# Reshaping a nanobody surface against a hemerythrin-like protein

The target is a bacterial hemerythrin-like domain-containing protein, and the binder is a nanobody of 113 residues. The structures and the effects on binding described here are all computed: plausible predictions from a structural model, not measurements.

Target sequence: MDITQLILDDHHEQRRMFAILEQIDPSETEALGAVWARLAAFLEIHAEAEERFFYPALLRKGRGEGGRDDAADETRDAIKDHNELRQAVAAVADFHVGTDEWFAAIAKANEANGDHMAEEEREGLTDFRRTASLALREKLAVQFVAFEAQHYRGVKPVDKDPEAYVEAHQG

Starting nanobody: QVQLQESGGGLVQAGGSLRLSCAASGNPEAFKNIGWYRQAPGKEREFVAAILSGGFTLYADSVKGRFTISRDNAKNTVYLQMNSLKPEDTAVYYCASKKKKYWGQGTQVTVSS

In the starting model, the nanobody sat on two helical stretches of the target and the loop between them. CDR2 supplied most of the greasy contact. The binder's A50, L52 and L58 all packed on the target's F95. L52 also reached A91 and D94, L58 covered A104, A105 and K108, and F56 lay across A88, A91 and K108.

CDR3 brought positive charge to an acidic patch. The binder's K98 formed a salt bridge with the target's D94, and K100 formed one with E101. Between them, K99 packed on D94, F95 and H96, and its backbone hydrogen-bonded to H96. From the framework, Y37 hydrogen-bonded to E101, and F47 packed against the same residue.

## F56H/K99R

The first mutant changed two loops at once. F56, in CDR2, packed on the target's A88, A91 and K108; K99, in CDR3, packed on D94, F95 and H96. In the F56H/K99R variant, the binder's predicted hold on the target was much weaker, so the starting design was kept. Neither new side chain could be placed reliably. Histidine is more polar than phenylalanine and may have suited the alanine surface poorly, but the pair does not show which mutation did the harm.

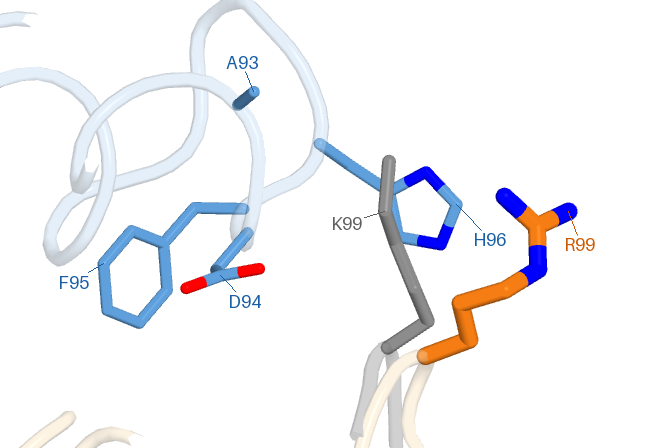
Close-up of K99R, with the variant laid onto the earlier design's pose: old side chain gray, new one orange, and target residues A93, D94, F95 and H96 blue. In every panel, a dashed line is a polar contact in that particular model; the text counts only contacts that most of the models share.

## F56V

Here F56 was changed alone, replacing an aromatic ring with a small, branched aliphatic side chain over the target's A88, A91 and K108. Our calculations indicated that F56V strongly disfavored complex formation with the target, and the starting design stayed in place. V56 had no dependable position in the model. Valine is smaller, so it may have covered too little of the surface with its neighbors as they then stood.

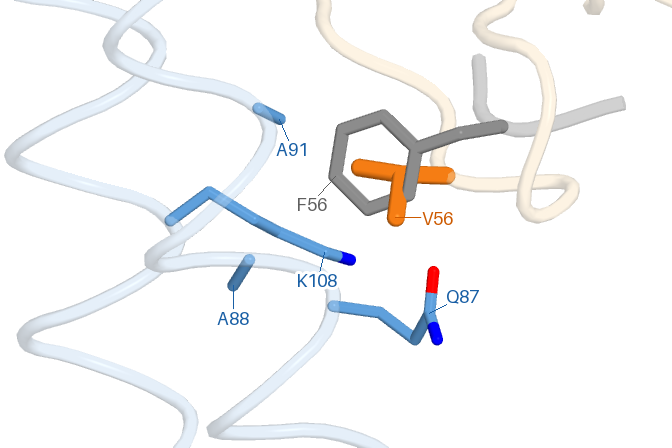
Close-up of F56V, with target residues Q87, A88, A91 and K108.

## L58I

L58, near the end of CDR2, packed on the target's F95, A104, A105 and K108. The L58I mutant exchanged one aliphatic side chain for another of the same size but different branching. Scored against the starting design, its predicted binding was judged better, and it became the best design so far. I58 packed on the same four target residues, so the contact list does not explain the gain. A better fit of the branched shape is possible, but that is only an inference.

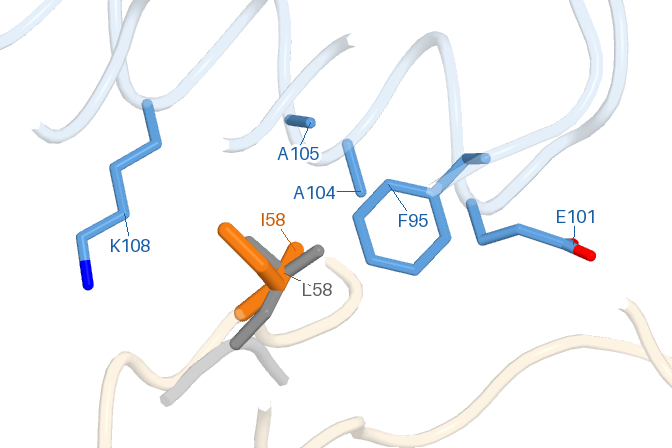
Close-up of L58I, with target residues F95, E101, A104, A105 and K108.

## A50F/L52Y

This mutant placed two large aromatic residues in CDR2. A50 packed on the target's F95, while L52 packed on A91, D94 and F95. Against the best design so far, A50F/L52Y lost on predicted affinity by a wide margin, and I58 was carried forward without it. The model gave no trustworthy placement for either ring. The added bulk was probably hard to fit around F95, though the two mutations cannot be judged separately.

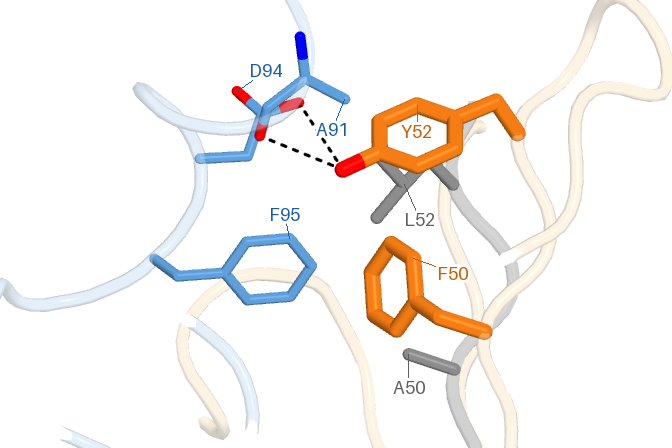
Close-up of L52Y and A50F, with target residues A91, D94 and F95.

## T57A/K99R

T57, in CDR2, made a backbone hydrogen bond to the target's K108, and K99 packed on D94, F95 and H96. The mutant shortened the first and swapped the second lysine for arginine. The T57A/K99R variant may well bind the target far less tightly than the best design so far, which therefore stood.

A57 kept only slight contact with K108. R99 hydrogen-bonded to H96 and to the backbone of A93, but K99's packing was gone, and so was the packing of the binder's L52 on D94. Arginine kept the positive charge but is larger, which may have disturbed the neighboring contacts. The two mutations remain unseparated.

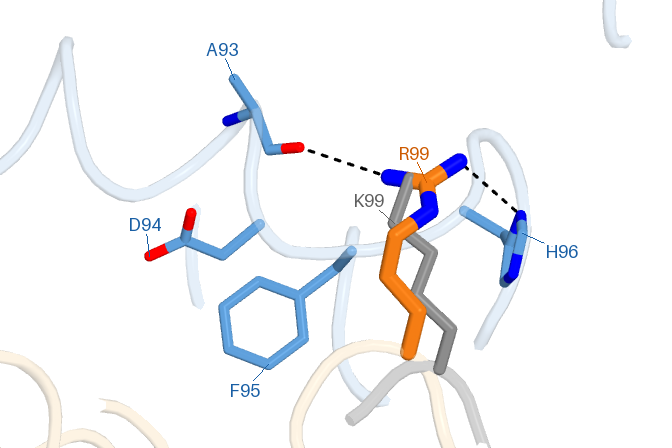
Close-up of K99R, with target residues A93, D94, F95 and H96.

## I58E/Y59H

I58 packed on the target's F95, A104, A105 and K108, whereas its neighbor Y59 made only marginal contact with A104. If you made I58E/Y59H in this binder, predicted binding went down sharply, and the mutant was dropped. Neither replacement had a clear position. The likelier culprit is I58E, since it put a charged group where a greasy one had faced F95 and two alanines; K108 nearby was evidently not enough to compensate.

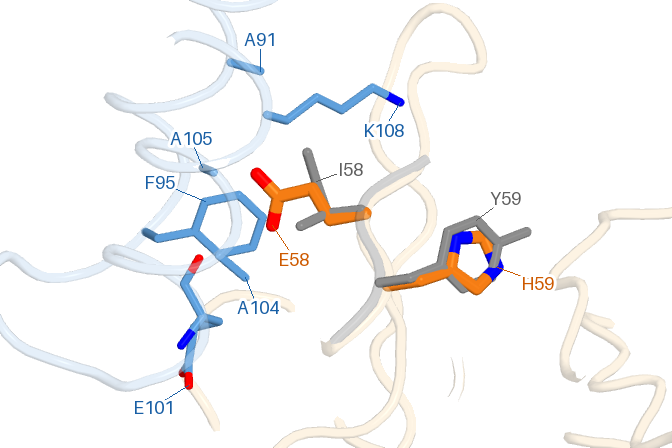
Close-up of I58E and Y59H, with the variant laid onto the earlier design's pose and target residues A91, F95, E101, A104, A105 and K108.

## K99I

This single mutation replaced K99, which packed on the target's D94, F95 and H96, with an uncharged aliphatic residue. In the K99I variant, the binder's modelled hold on the target was much weaker, and K99 was retained. I99 could not be positioned with confidence. Isoleucine can offer greasy contact to F95 but has no positive charge to set beside D94, which probably counted against it.

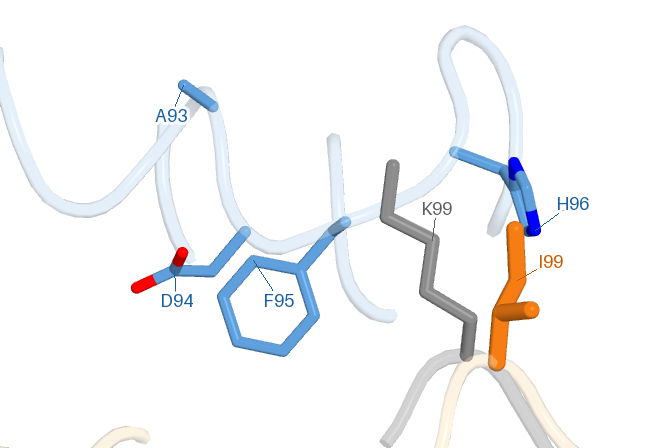
Close-up of K99I, with the variant laid onto the earlier design's pose and target residues A93, D94, F95 and H96.

## F56T/K99Q

F56, which by now touched the target's Q87 as well as A88, A91 and K108, became a small polar residue. K99, against D94, F95 and H96, became a neutral one. Our calculations indicated that F56T/K99Q strongly disfavored complex formation with the target, leaving the best design so far unchanged. Neither new side chain settled convincingly. The mutant gave up an aromatic surface and a positive charge together, and either loss could have hurt.

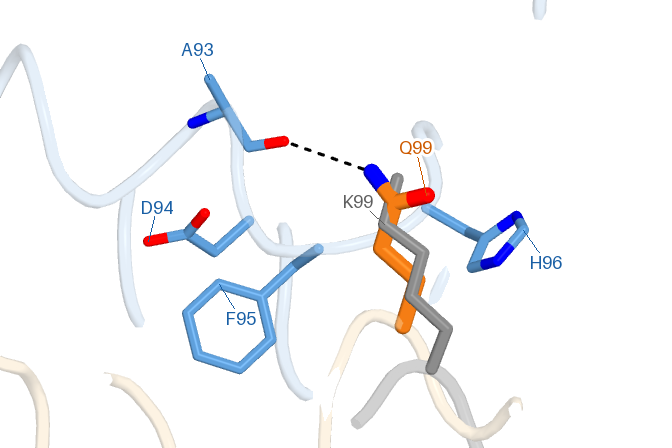
Close-up of K99Q, with target residues A93, D94, F95 and H96.

## T57V/Y59R

Two positions at the edge of CDR2 were changed here. T57 held the target's K108 through a backbone hydrogen bond, and Y59 lightly touched A104. The T57V/Y59R variant was scored against the best design so far, and its predicted binding was judged about equivalent; with no gain, it was not adopted. V57 lost the hydrogen bond and only grazed K108, while R59 touched A104 as slightly as the tyrosine had. That bond may therefore contribute little, unless R59 offset its loss.

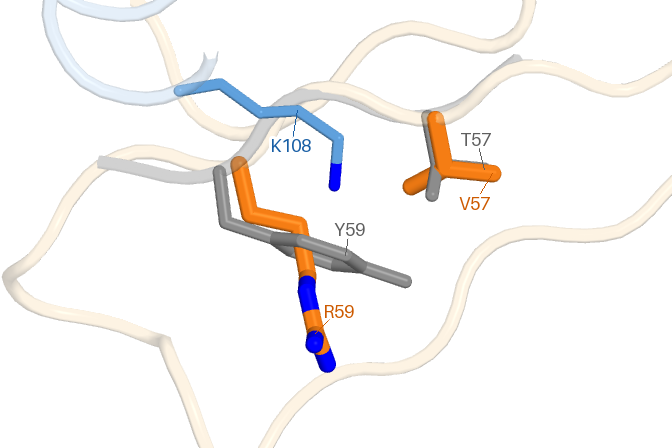
Close-up of T57V and Y59R, with target residue K108.

## F56H/I58L

This mutant returned position 58 to its original leucine and put histidine at 56. F56 packed on the target's Q87, A88, A91 and K108; I58 packed on F95, A104, A105 and K108. Against the best design so far, F56H/I58L lost heavily on predicted affinity, and both original residues of that design stayed. Neither side chain had a reliable placement. Reversing L58I would be expected to cost something, but the more polar histidine may have added to the loss.

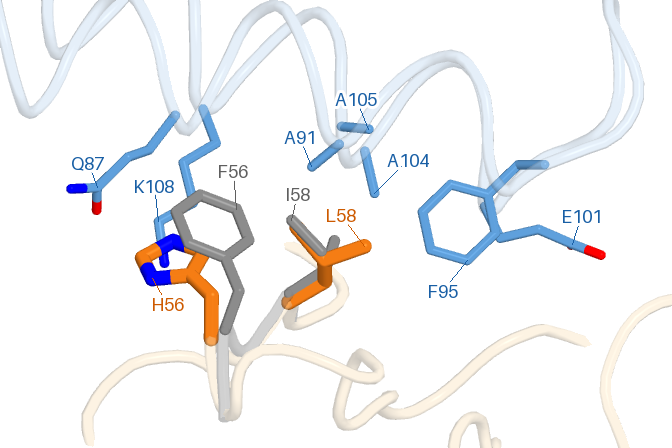
Close-up of F56H and I58L, with the variant laid onto the earlier design's pose and target residues Q87, A91, F95, E101, A104, A105 and K108.

## L52M/K99I

L52 packed on the target's A91, D94 and F95, next to K99 on D94, F95 and H96. The mutant gave position 52 a longer, more flexible greasy side chain and repeated isoleucine at 99. The L52M/K99I variant may well bind the target much less tightly than the best design so far, which was kept. Neither residue was placed with any certainty. K99I had already been predicted to be harmful by itself, so this result says little about L52M.

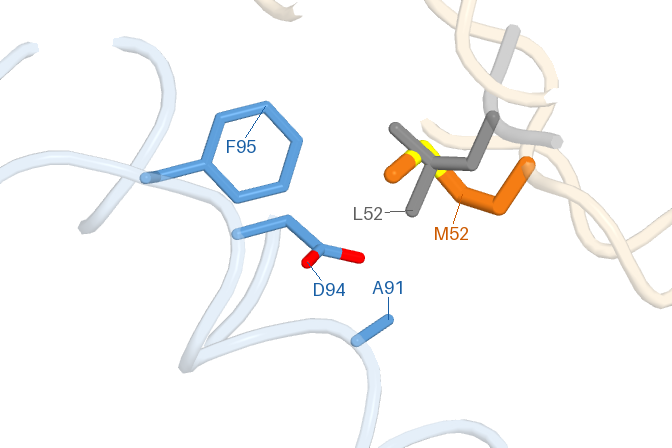
Close-up of L52M, with target residues A91, D94 and F95.

## F56E/Y59E

Two negative charges entered CDR2: one at F56, over the target's Q87, A88, A91 and K108, and one at Y59, at the margin by A104. If you made F56E/Y59E in this binder, predicted binding dropped steeply, and the mutant went no further. Both glutamates lacked a clear pose. A charged group at 56 could in principle attract K108, but it is poorly matched to the alanines there, which may explain the loss.

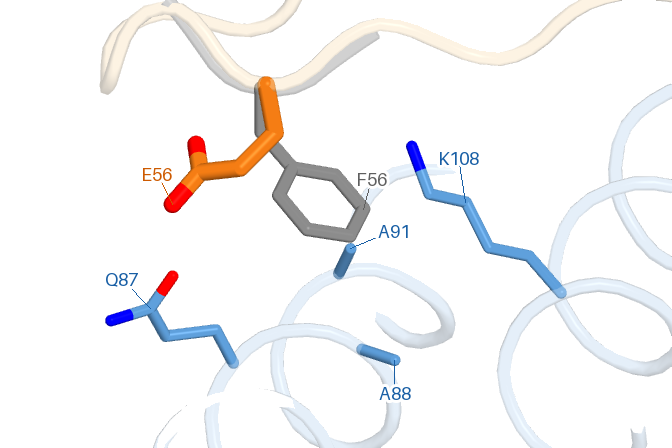
Close-up of F56E, with the variant laid onto the earlier design's pose and target residues Q87, A88, A91 and K108.

## F56N/Y59D

The same two positions were given shorter polar residues, asparagine for F56 and aspartate for Y59. In the F56N/Y59D variant, the binder's computed hold on the target was much weaker, and F56 and Y59 stayed. N56 only brushed the target's Q87 and K108 and no longer packed on A88 or A91. D59 touched A104 as faintly as Y59 had. The lost packing at 56 is the more visible change, and the small size and polarity of asparagine probably account for it.

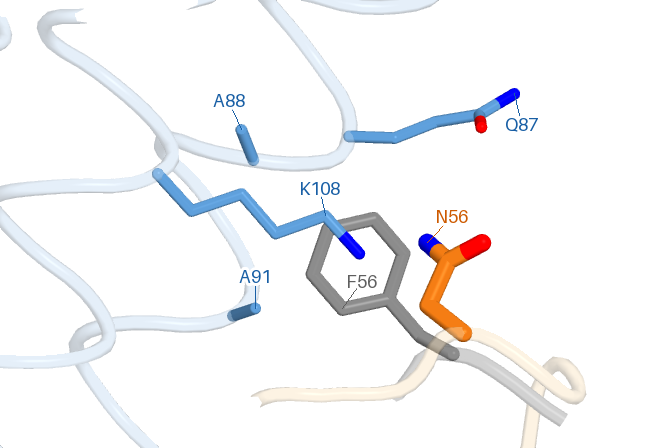
Close-up of F56N, with target residues Q87, A88, A91 and K108.

## F56Q

Glutamine then replaced F56 alone, over the target's Q87, A88, A91 and K108. Our calculations indicated that F56Q strongly disfavored complex formation with the target, so the phenylalanine was retained. Q56 had no well-defined position. Glutamine is longer than asparagine but still polar, so length alone probably does not make up for losing a greasy surface here.

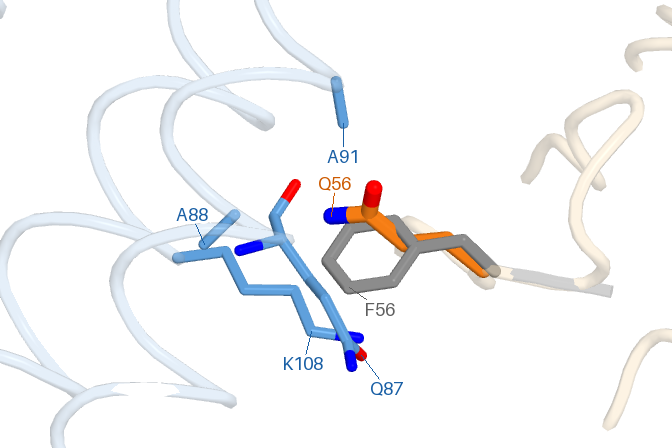
Close-up of F56Q, with the variant laid onto the earlier design's pose and target residues Q87, A88, A91 and K108.

## K100H

K100, in CDR3, formed a salt bridge with the target's E101. The K100H mutant was scored against the best design so far, and its predicted binding was judged far worse; K100 was kept. The model could not fix H100 in place. Histidine is mostly uncharged near neutral pH, so it was probably a weaker partner for the glutamate.

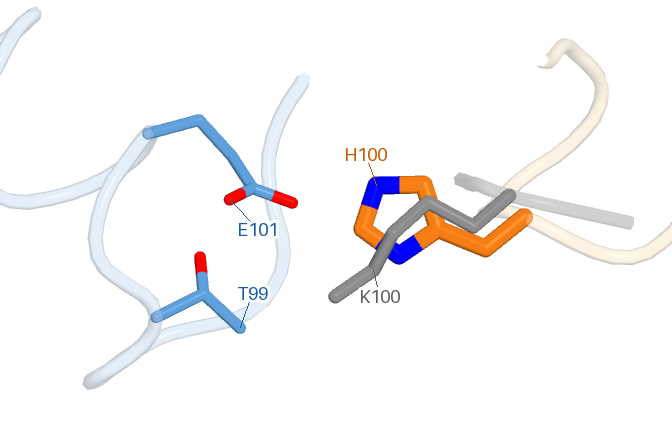
Close-up of K100H, with the variant laid onto the earlier design's pose and target residues T99 and E101.

## A50V/F56P

A50 packed on the target's F95, and F56 on Q87, A88, A91 and K108. The mutant enlarged the first and put a rigid proline at the second. Against the best design so far, A50V/F56P lost on predicted affinity by a large margin and was set aside. Both new residues were left without a firm placement. Proline lacks the broad aromatic surface of phenylalanine, a possible cause, but added bulk at 50 could also have contributed.

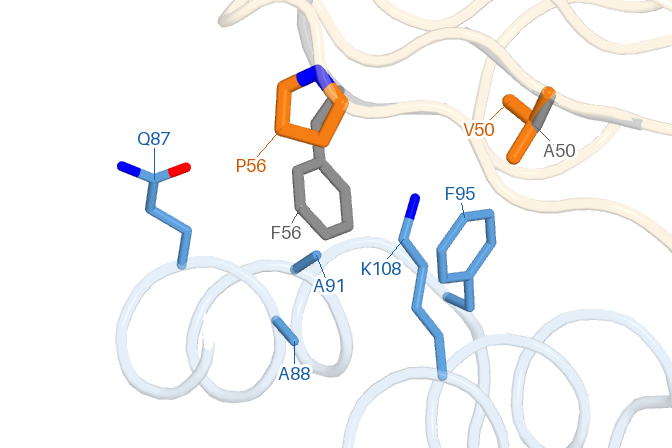
Close-up of F56P and A50V, with the variant laid onto the earlier design's pose and target residues Q87, A88, A91, F95 and K108.

## L52A/F56V

Two greasy CDR2 residues were made smaller together. L52 packed on the target's A91, D94 and F95; F56 packed on Q87, A88, A91 and K108. The L52A/F56V variant may well bind the target far more tightly than the best design so far, and it took over that place.

A52 kept only the packing on F95, while V56 still covered Q87, A91 and K108. Elsewhere, the binder's N33 now packed on D94, and S53 hydrogen-bonded to D94 through both its backbone and its side chain. The smaller residues may have let the binder settle closer to D94, trading greasy contact for polar contact. F56V had failed earlier, beside L52 and L58, so its effect appears to depend on its neighbors. L52A was never tested alone.

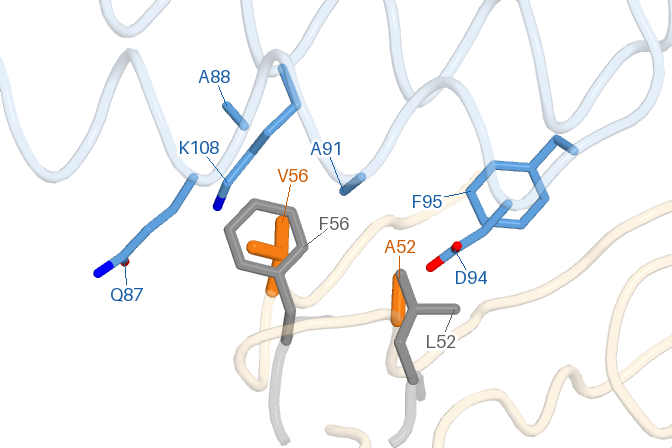
Close-up of F56V and L52A, with target residues Q87, A88, A91, D94, F95 and K108.

## The final design

The best design overall carried L52A, F56V and L58I, and was predicted to bind far better than the starting nanobody.

Final nanobody: QVQLQESGGGLVQAGGSLRLSCAASGNPEAFKNIGWYRQAPGKEREFVAAIASGGVTIYADSVKGRFTISRDNAKNTVYLQMNSLKPEDTAVYYCASKKKKYWGQGTQVTVSS

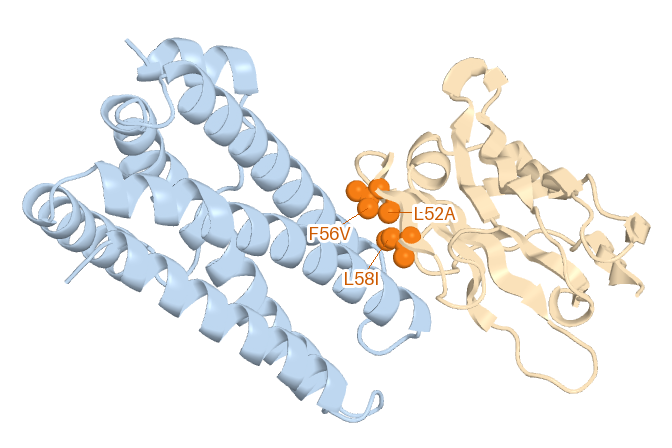
The whole final complex, with the target pale blue, the binder pale orange, and the side chains that differ from the start shown as orange spheres.

## What this target wants from a binder

The predictions favor a binder that combines a compact greasy CDR2 with a positively charged CDR3. At position 58, a branched aliphatic residue suits the target's F95, A104 and A105: isoleucine was preferred to leucine, and glutamate appeared in a failed pair. At 50, the small alanine fits against F95; both larger replacements failed, though always with a partner.

Positions 52 and 56 are best considered together. Polar residues and proline at 56 all accompanied large predicted losses, and F56Q failed alone. Phenylalanine worked beside L52, while valine worked only once A52 and I58 were present. The gain from L52A/F56V came with new contacts between the binder's N33 and S53 and the target's D94, so leaving room for such polar contacts looks worthwhile.

In CDR3, the predictions favor keeping all three lysines. K98 and K100 pair with the target's D94 and E101, and K100H was costly. K99 lies against D94, F95 and H96; losing its charge to isoleucine was harmful, and even arginine appeared only in failed pairs. The edge of CDR2 is more forgiving: T57V/Y59R was roughly neutral, which makes 57 and 59 reasonable places for further variation, with acidic residues at 59 still in doubt.